The starting design is a nanobody of 116 residues set against a Rap1a/Tai family immunity protein from Alphaproteobacteria. All structures and binding outcomes here are computed predictions, with no assay behind them.

Target: MKKLALMLALAGGPAAAQMITANELYDICAQTTDVEVAECYAYATGAHEAFSDAGRLGGLDKYCPPREASNAEIPRLFGQYLRQNQNTADWGASTVIYLALLDAYPCQ

Starting design: QVQLQESGGGLVQPGGSLRLSCAASGDISRILQVGWYRQSPGKQRELVATISSDGTPNHVYSVKGRFTISRENAKNAWYLQMNSLKPEDTGVYYCHAFSKGFIESWGQGTQVTVSS

Here is the predicted structure of the unmutated complex.
């Protein structure tokens, strides 16, 4: 029941991304169905692209991923970060993705 | 449940080459990405290269042009071809699989030593 309400919040693209918590996204990304895996990838990739654009335009601190970053790597780093930083579980999912990417991809 | 076994490590002179192999068994159809990581003495384990299930490779900048990750579908095996090896490439190399369900699997590691 509670997970169904969270799934509806995710369906709205960027606006749903701002309303969903890191722990709620983690539950979606941890599923094994093709639909939920695709939803996880779309959310994480969309957040990454928005933050990369904001960093390029000077609105956020930058991170420096490999040139050809895998779509699977962003969700993996998000999950790893959240497991290591459980105090962020109730934060916005996109915020925690940004922090995970900063941590994983420091610029030199 | 994916089980990974590395092989192909060893001692090599600077400028030399090695080919690491990673054999997988178990739920390999659930694998989303395979990667190679390395750990040098006194350092944290670091990413070297990944290959996604669609065959797209990615390499970190320090190894791009020297190392190549690849997959041989018929054998459920992944490889890391390492050319132009440098002493700073010395370390234990681990095969890693990221699978549906946020499942990560690690091999036991294979030692690579680059020394004259």

Numbering runs sequentially along each chain, not by an antibody scheme, and every substitution is in the binder. The binder's CDR3 lies across a mostly helical surface, from target Asp34 to Arg76 and Arg83. CDR1 meets target Tyr41, Ser70, Ala72 and Glu73, while CDR2 reaches the loop bearing target Glu68. From the framework, Tyr37 hydrogen-bonds to target Arg76, and Lys64 pairs with target Glu68 but lies near the like-charged Arg67.

## Trial 1

Problem: Gln33 in CDR1 hydrogen-bonds to target Ser70 and Glu73 and touches Ala72. Glu104 in CDR3 forms salt bridges with target Arg76 and Arg83. What is the expected binding outcome of Q33W with E104W, relative to the starting design?

Solution: Likely much impaired. No reliable pose emerges. Tryptophan probably cannot replace these polar pairings, though the two effects are not separated here.

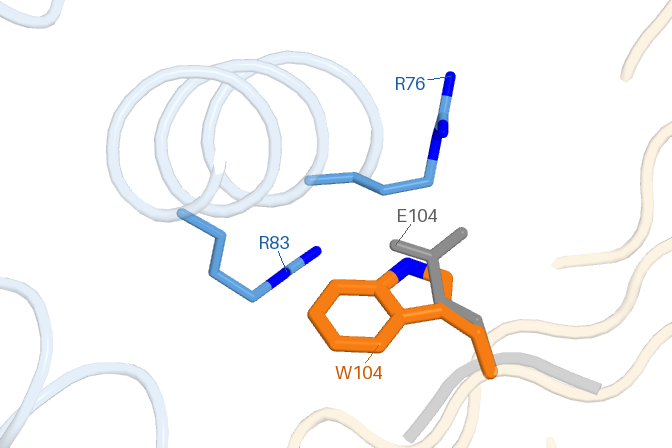
E104W beside target Arg76 and Arg83, overlaid on the earlier pose, with the old side chain gray, the new one orange and target residues blue. Only one of the repeated predictions is pictured each time, with dashes for its possible hydrogen bonds; the description keeps to bonds found in a majority of the models.

## Trial 2

Problem: Would Q33L alone, changing the partner of target Ser70 and Glu73, make the binder better?

Solution: Probably not; it is predicted to be worse, and its placement is uncertain. Leucine is close to glutamine in size but cannot hydrogen-bond through its side chain, which suggests that the amide matters.

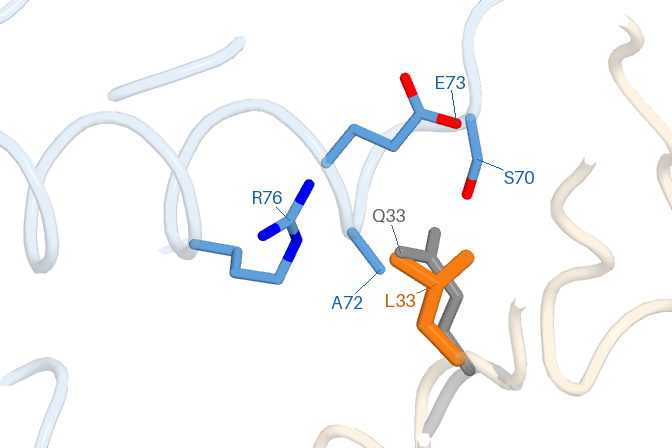
Q33L near target Ser70, Ala72 and Glu73.

## Trial 3

Problem: Lys100 in CDR3 lies against target Thr32 and Val37 and forms a salt bridge with Asp34. Would K100Y be expected to raise or lower binding?

Solution: Lower it sharply, most likely. The complex cannot be modelled with confidence, plausibly because tyrosine offers no positive charge to target Asp34.

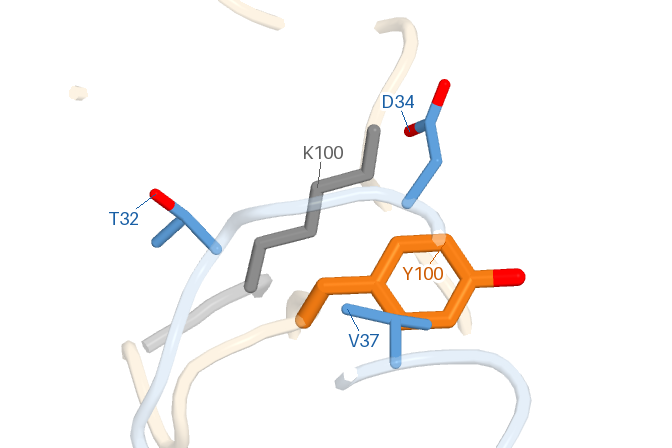
K100Y near target Thr32, Asp34 and Val37.

## Trial 4

Problem: Ser52 in CDR2 has no consistent contact with the target. What binding outcome is expected for S52Y?

Solution: Likely far weaker, with no dependable pose. Lost contacts cannot explain this; the large ring may simply lack room.

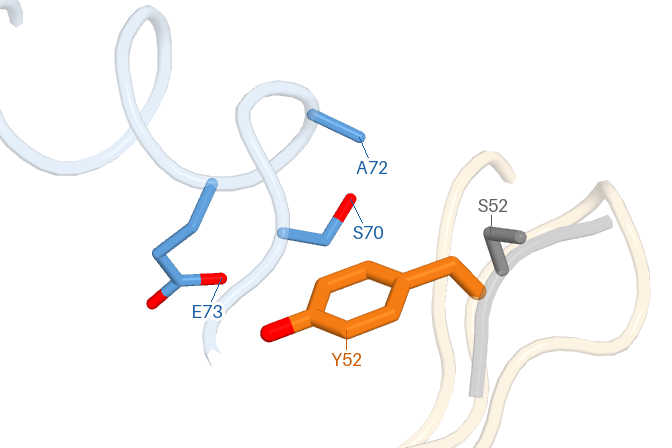
S52Y near target Ser70, Ala72 and Glu73.

## Trial 5

Problem: Phe98 in CDR3 rests against target Ala72 and Arg76. Would F98W make the binder better?

Solution: Probably not; the prediction is far worse, and no clear binding mode appears. The site may fit a phenyl ring too closely to admit an indole.

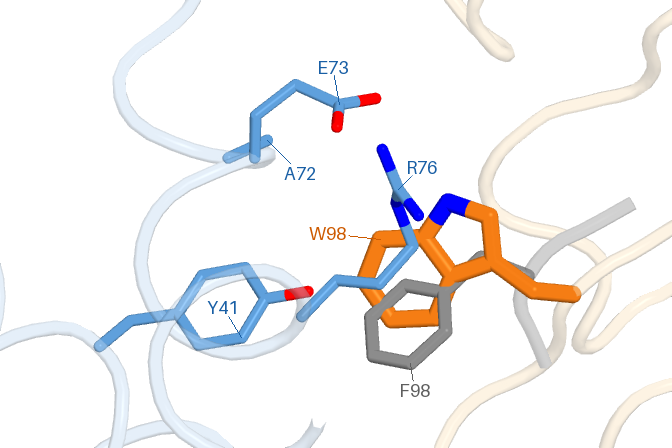
F98W among target Tyr41, Ala72, Glu73 and Arg76.

## Trial 6

Problem: Near Phe98 and its hold on target Ala72 and Arg76, binder Gly101 grazes target Ala30, Gln31 and Thr32. Would F98Y with G101H be expected to raise or lower binding?

Solution: Lower it greatly, most likely. The docking is unreliable. Either the added hydroxyl or a side chain in place of glycine could crowd the loop.

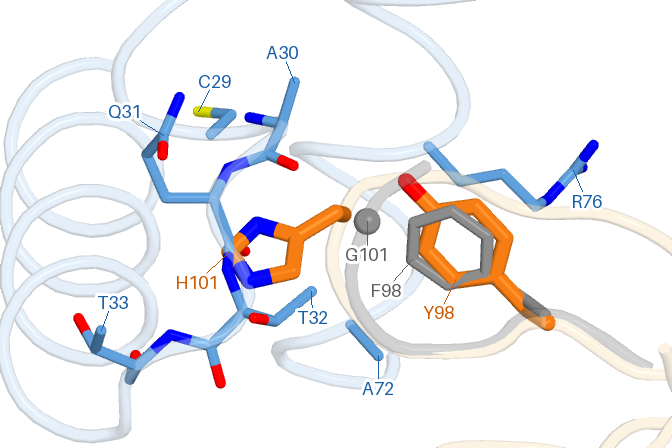
F98Y and G101H, overlaid on the earlier pose, near target Ala30, Gln31, Thr32, Ala72 and Arg76.

## Trial 7

Problem: Ser53 in CDR2 makes no lasting target contact. Phe102 in CDR3 sits against target Tyr26, Cys29, Ala30, Pro75 and Gly79. What binding outcome is expected for S53D with F102L?

Solution: Likely improved, and this becomes the running best. Leu102 keeps those contacts except Gly79, Asp53 stays uninvolved, and binder Glu104 gains a hydrogen bond to target Gln80. Leucine may let the loop settle better on this hydrophobic patch, but neither substitution is tested alone.

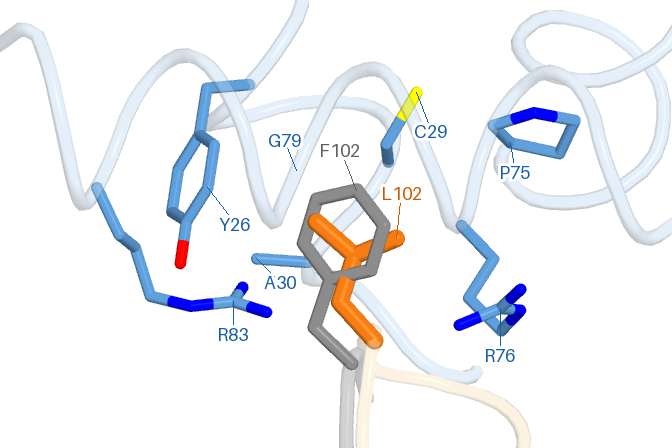
F102L against target Tyr26, Cys29, Ala30, Pro75 and Gly79.

## Trial 8

Problem: Gln33 still bonds to target Ser70 and Glu73. Would Q33W alone improve the running best?

Solution: Probably not; it is computed to be far worse, without a trustworthy pose. Tryptophan here is damaging even with Glu104 intact, presumably through bulk and lost hydrogen bonds.

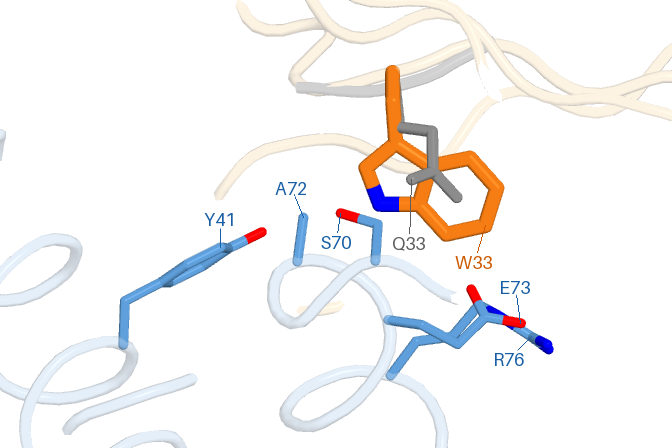
Q33W near target Tyr41, Ser70, Ala72 and Glu73.

## Trial 9

Problem: Leu102 covers target Tyr26, Cys29, Ala30 and Pro75. Would L102G be expected to raise or lower binding?

Solution: Lower it steeply, most likely. The binder finds no convincing position. Glycine probably leaves the hydrophobic patch bare and loosens CDR3.

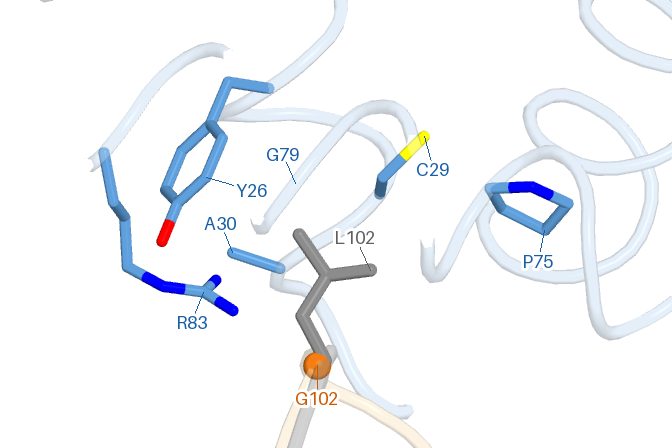
L102G, overlaid on the earlier pose, near target Tyr26, Cys29, Ala30 and Pro75.

## Trial 10

Problem: Gln33 engages target Ser70 and Glu73, while Gly101 skims target Cys29 through Thr32. What binding outcome is expected for Q33Y with G101I?

Solution: Likely much impaired, with the pose unresolved. Losing the amide may suffice, as earlier trials suggest, so the effect of Ile101 remains unknown.

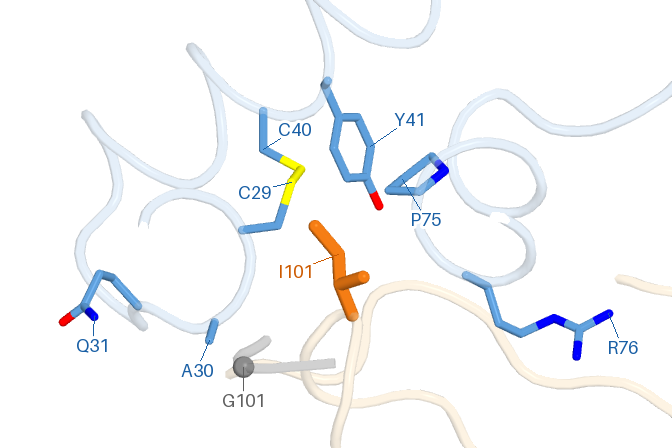
G101I, overlaid on the earlier pose, near target Cys29, Ala30, Gln31 and Tyr41.

## Trial 11

Problem: Asn58 in CDR2 touches target Glu68 and hydrogen-bonds to its backbone. Would N58R make the binder better?

Solution: Probably, yes; the prediction improves, and N58R joins the running best. Arg58 lies along target Glu68 and Ser70. Elsewhere, Phe98 gains target Pro75 and Glu104 nestles against target Gln80, while Leu102 loses target Ala30. A long, positive side chain plausibly suits this acidic loop, although no salt bridge is seen from it.

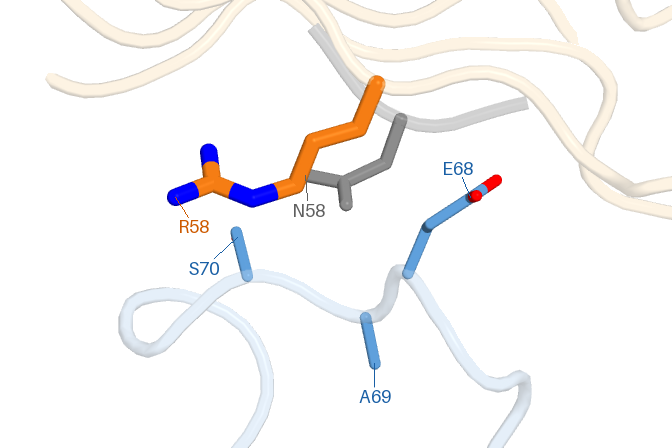
N58R along target Glu68, Ala69 and Ser70.

## Trial 12

Problem: In CDR1, Arg30 leans on target Thr32, and Leu32 on target Tyr41. Would R30K with L32F be expected to raise or lower binding?

Solution: Lower it substantially, most likely. No credible complex forms in the prediction. Lysine keeps the charge, so crowding by phenylalanine is a reasonable suspect, but either substitution could be responsible.

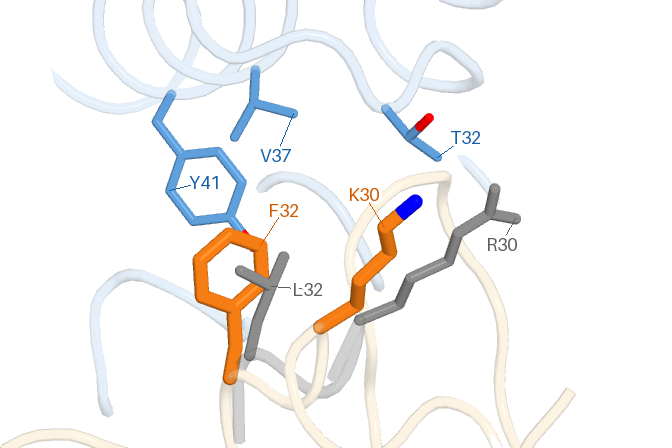
R30K and L32F near target Thr32, Val37 and Tyr41.

## Trial 13

Problem: Arg58 contacts target Glu68 and Ser70. What binding outcome is expected for R58I?

Solution: Likely far weaker. Ile58 still touches both and adds target Ala69, but binder Glu104 loses its hold on target Gln80. Touching the loop is evidently not enough; a polar side chain probably suits it better.

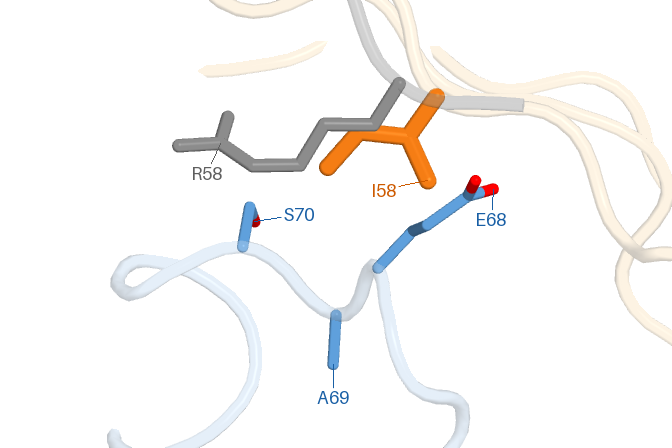
R58I beside target Glu68, Ala69 and Ser70.

## Trial 14

Problem: Gln33 bonds to target Ser70 and Glu73, and Lys100 pairs with target Asp34. Would Q33E with K100N make the binder better?

Solution: Probably not; the predicted result is far worse, with no settled pose. Glutamate would face the like-charged target Glu73, and asparagine cannot form the salt bridge. Either could account for the drop.

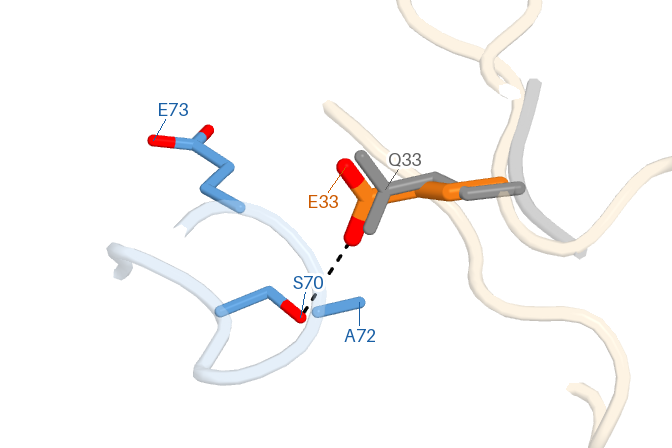
Q33E near target Ser70, Ala72 and Glu73.

## Trial 15

Problem: Leu32 touches target Tyr41, whereas Pro57 in CDR2 and Ile103 in CDR3 have no regular target contact. Would L32V, P57T and I103R together be expected to raise or lower binding?

Solution: Lower it markedly, most likely. Val32 still meets target Tyr41, and Thr57 and Arg103 remain uninvolved. However, Gln33 loses target Ala72, Phe98 loses target Pro75, and Glu104 loses its hydrogen bond to target Gln80. Altered loop shapes may be responsible.

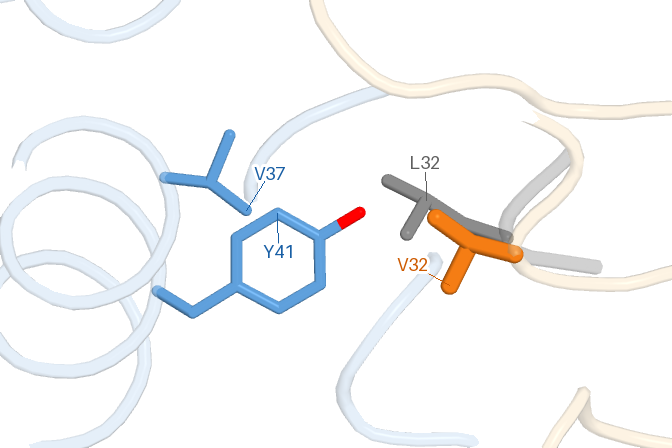
L32V near target Val37 and Tyr41.

## Trial 16

Problem: Leu32 rests on target Tyr41, while Thr50 and Thr56 in CDR2 make no persistent target contact. What binding outcome is expected for L32V, T50L and T56I together?

Solution: Likely improved, and all three enter the running best. Leu50 now presses against target Glu73, Val32 only brushes target Tyr41 and Ala72, and Ile56 stays clear. Phe98 loses target Pro75. The new Leu50 contact may help, though it is not isolated. Since valine is tolerated here, suspicion in the previous trial shifts toward P57T or I103R.

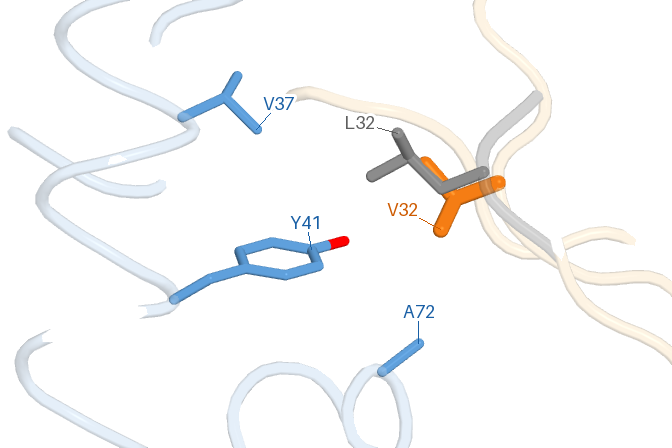
L32V near target Val37, Tyr41 and Ala72.

## Trial 17

Problem: Arg58 now runs along target Glu68, Ala69 and Ser70 and hydrogen-bonds to the Glu68 backbone. Leu102 meets target Tyr26, Cys29 and Pro75. Would R58Y with L102T make the binder better?

Solution: Probably not; it is modelled as far worse, and its orientation is doubtful. Tyrosine removes the charge and threonine offers less hydrophobic surface, so both may contribute.

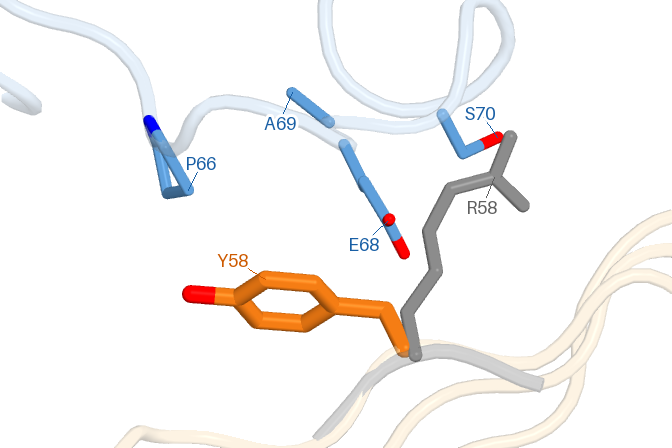
R58Y, overlaid on the earlier pose, near target Pro66, Glu68, Ala69 and Ser70.

## Trial 18

Problem: Ser52 lightly touches target Ser70, and Arg58 holds the target's Glu68 loop. Would S52T with R58I be expected to raise or lower binding?

Solution: Lower it heavily, most likely. No firm pose results. R58I was already costly alone, so little can be inferred about threonine.

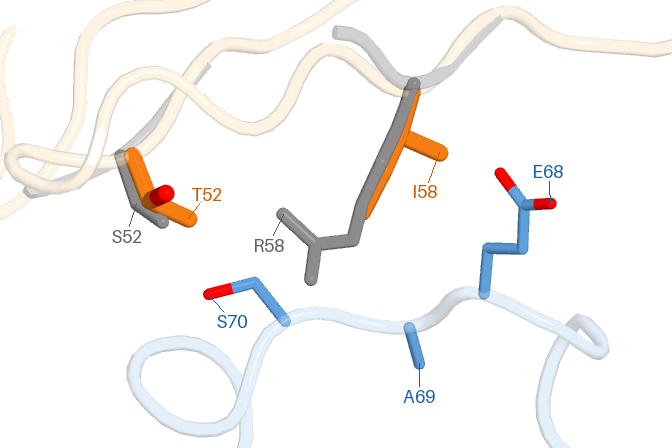
S52T and R58I near target Glu68, Ala69 and Ser70.

## What this target wants

The best design comes from trial 16 and carries L32V, T50L, S53D, T56I, N58R and F102L. It is predicted to bind far better than the starting design, with a confidently modelled interface.

Final design: QVQLQESGGGLVQPGGSLRLSCAASGDISRIVQVGWYRQSPGKQRELVALISDDGIPRHVYSVKGRFTISRENAKNAWYLQMNSLKPEDTGVYYCHAFSKGLIESWGQGTQVTVSS

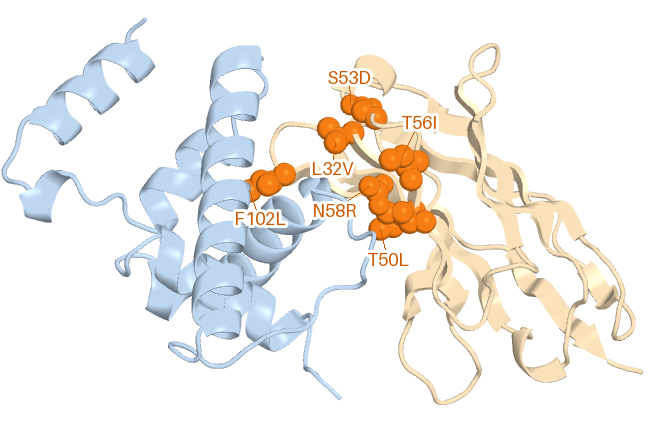
The final complex, with the target pale blue, the binder pale orange and side chains that differ from the start as orange spheres.

The predictions favor matched polar partners: Gln33 for target Ser70 and Glu73, Arg58 for the target's Glu68 loop, Lys100 for target Asp34, and Glu104 for target Arg76, Gln80 and Arg83. They also favor well-fitted hydrophobic groups: Phe98 against target Ala72 and Arg76, and a side chain such as leucine at 102 over target Tyr26, Cys29 and Pro75. Leu50 against target Glu73 and Arg30 against target Thr32 add to the interface, though their separate worth is untested.

The predictions disfavor leucine or tryptophan at 33, tyrosine at 52 or 100, isoleucine at 58, tryptophan at 98 and glycine at 102. More broadly, they argue against adding aromatic bulk or trading a polar partnership for hydrophobic contact.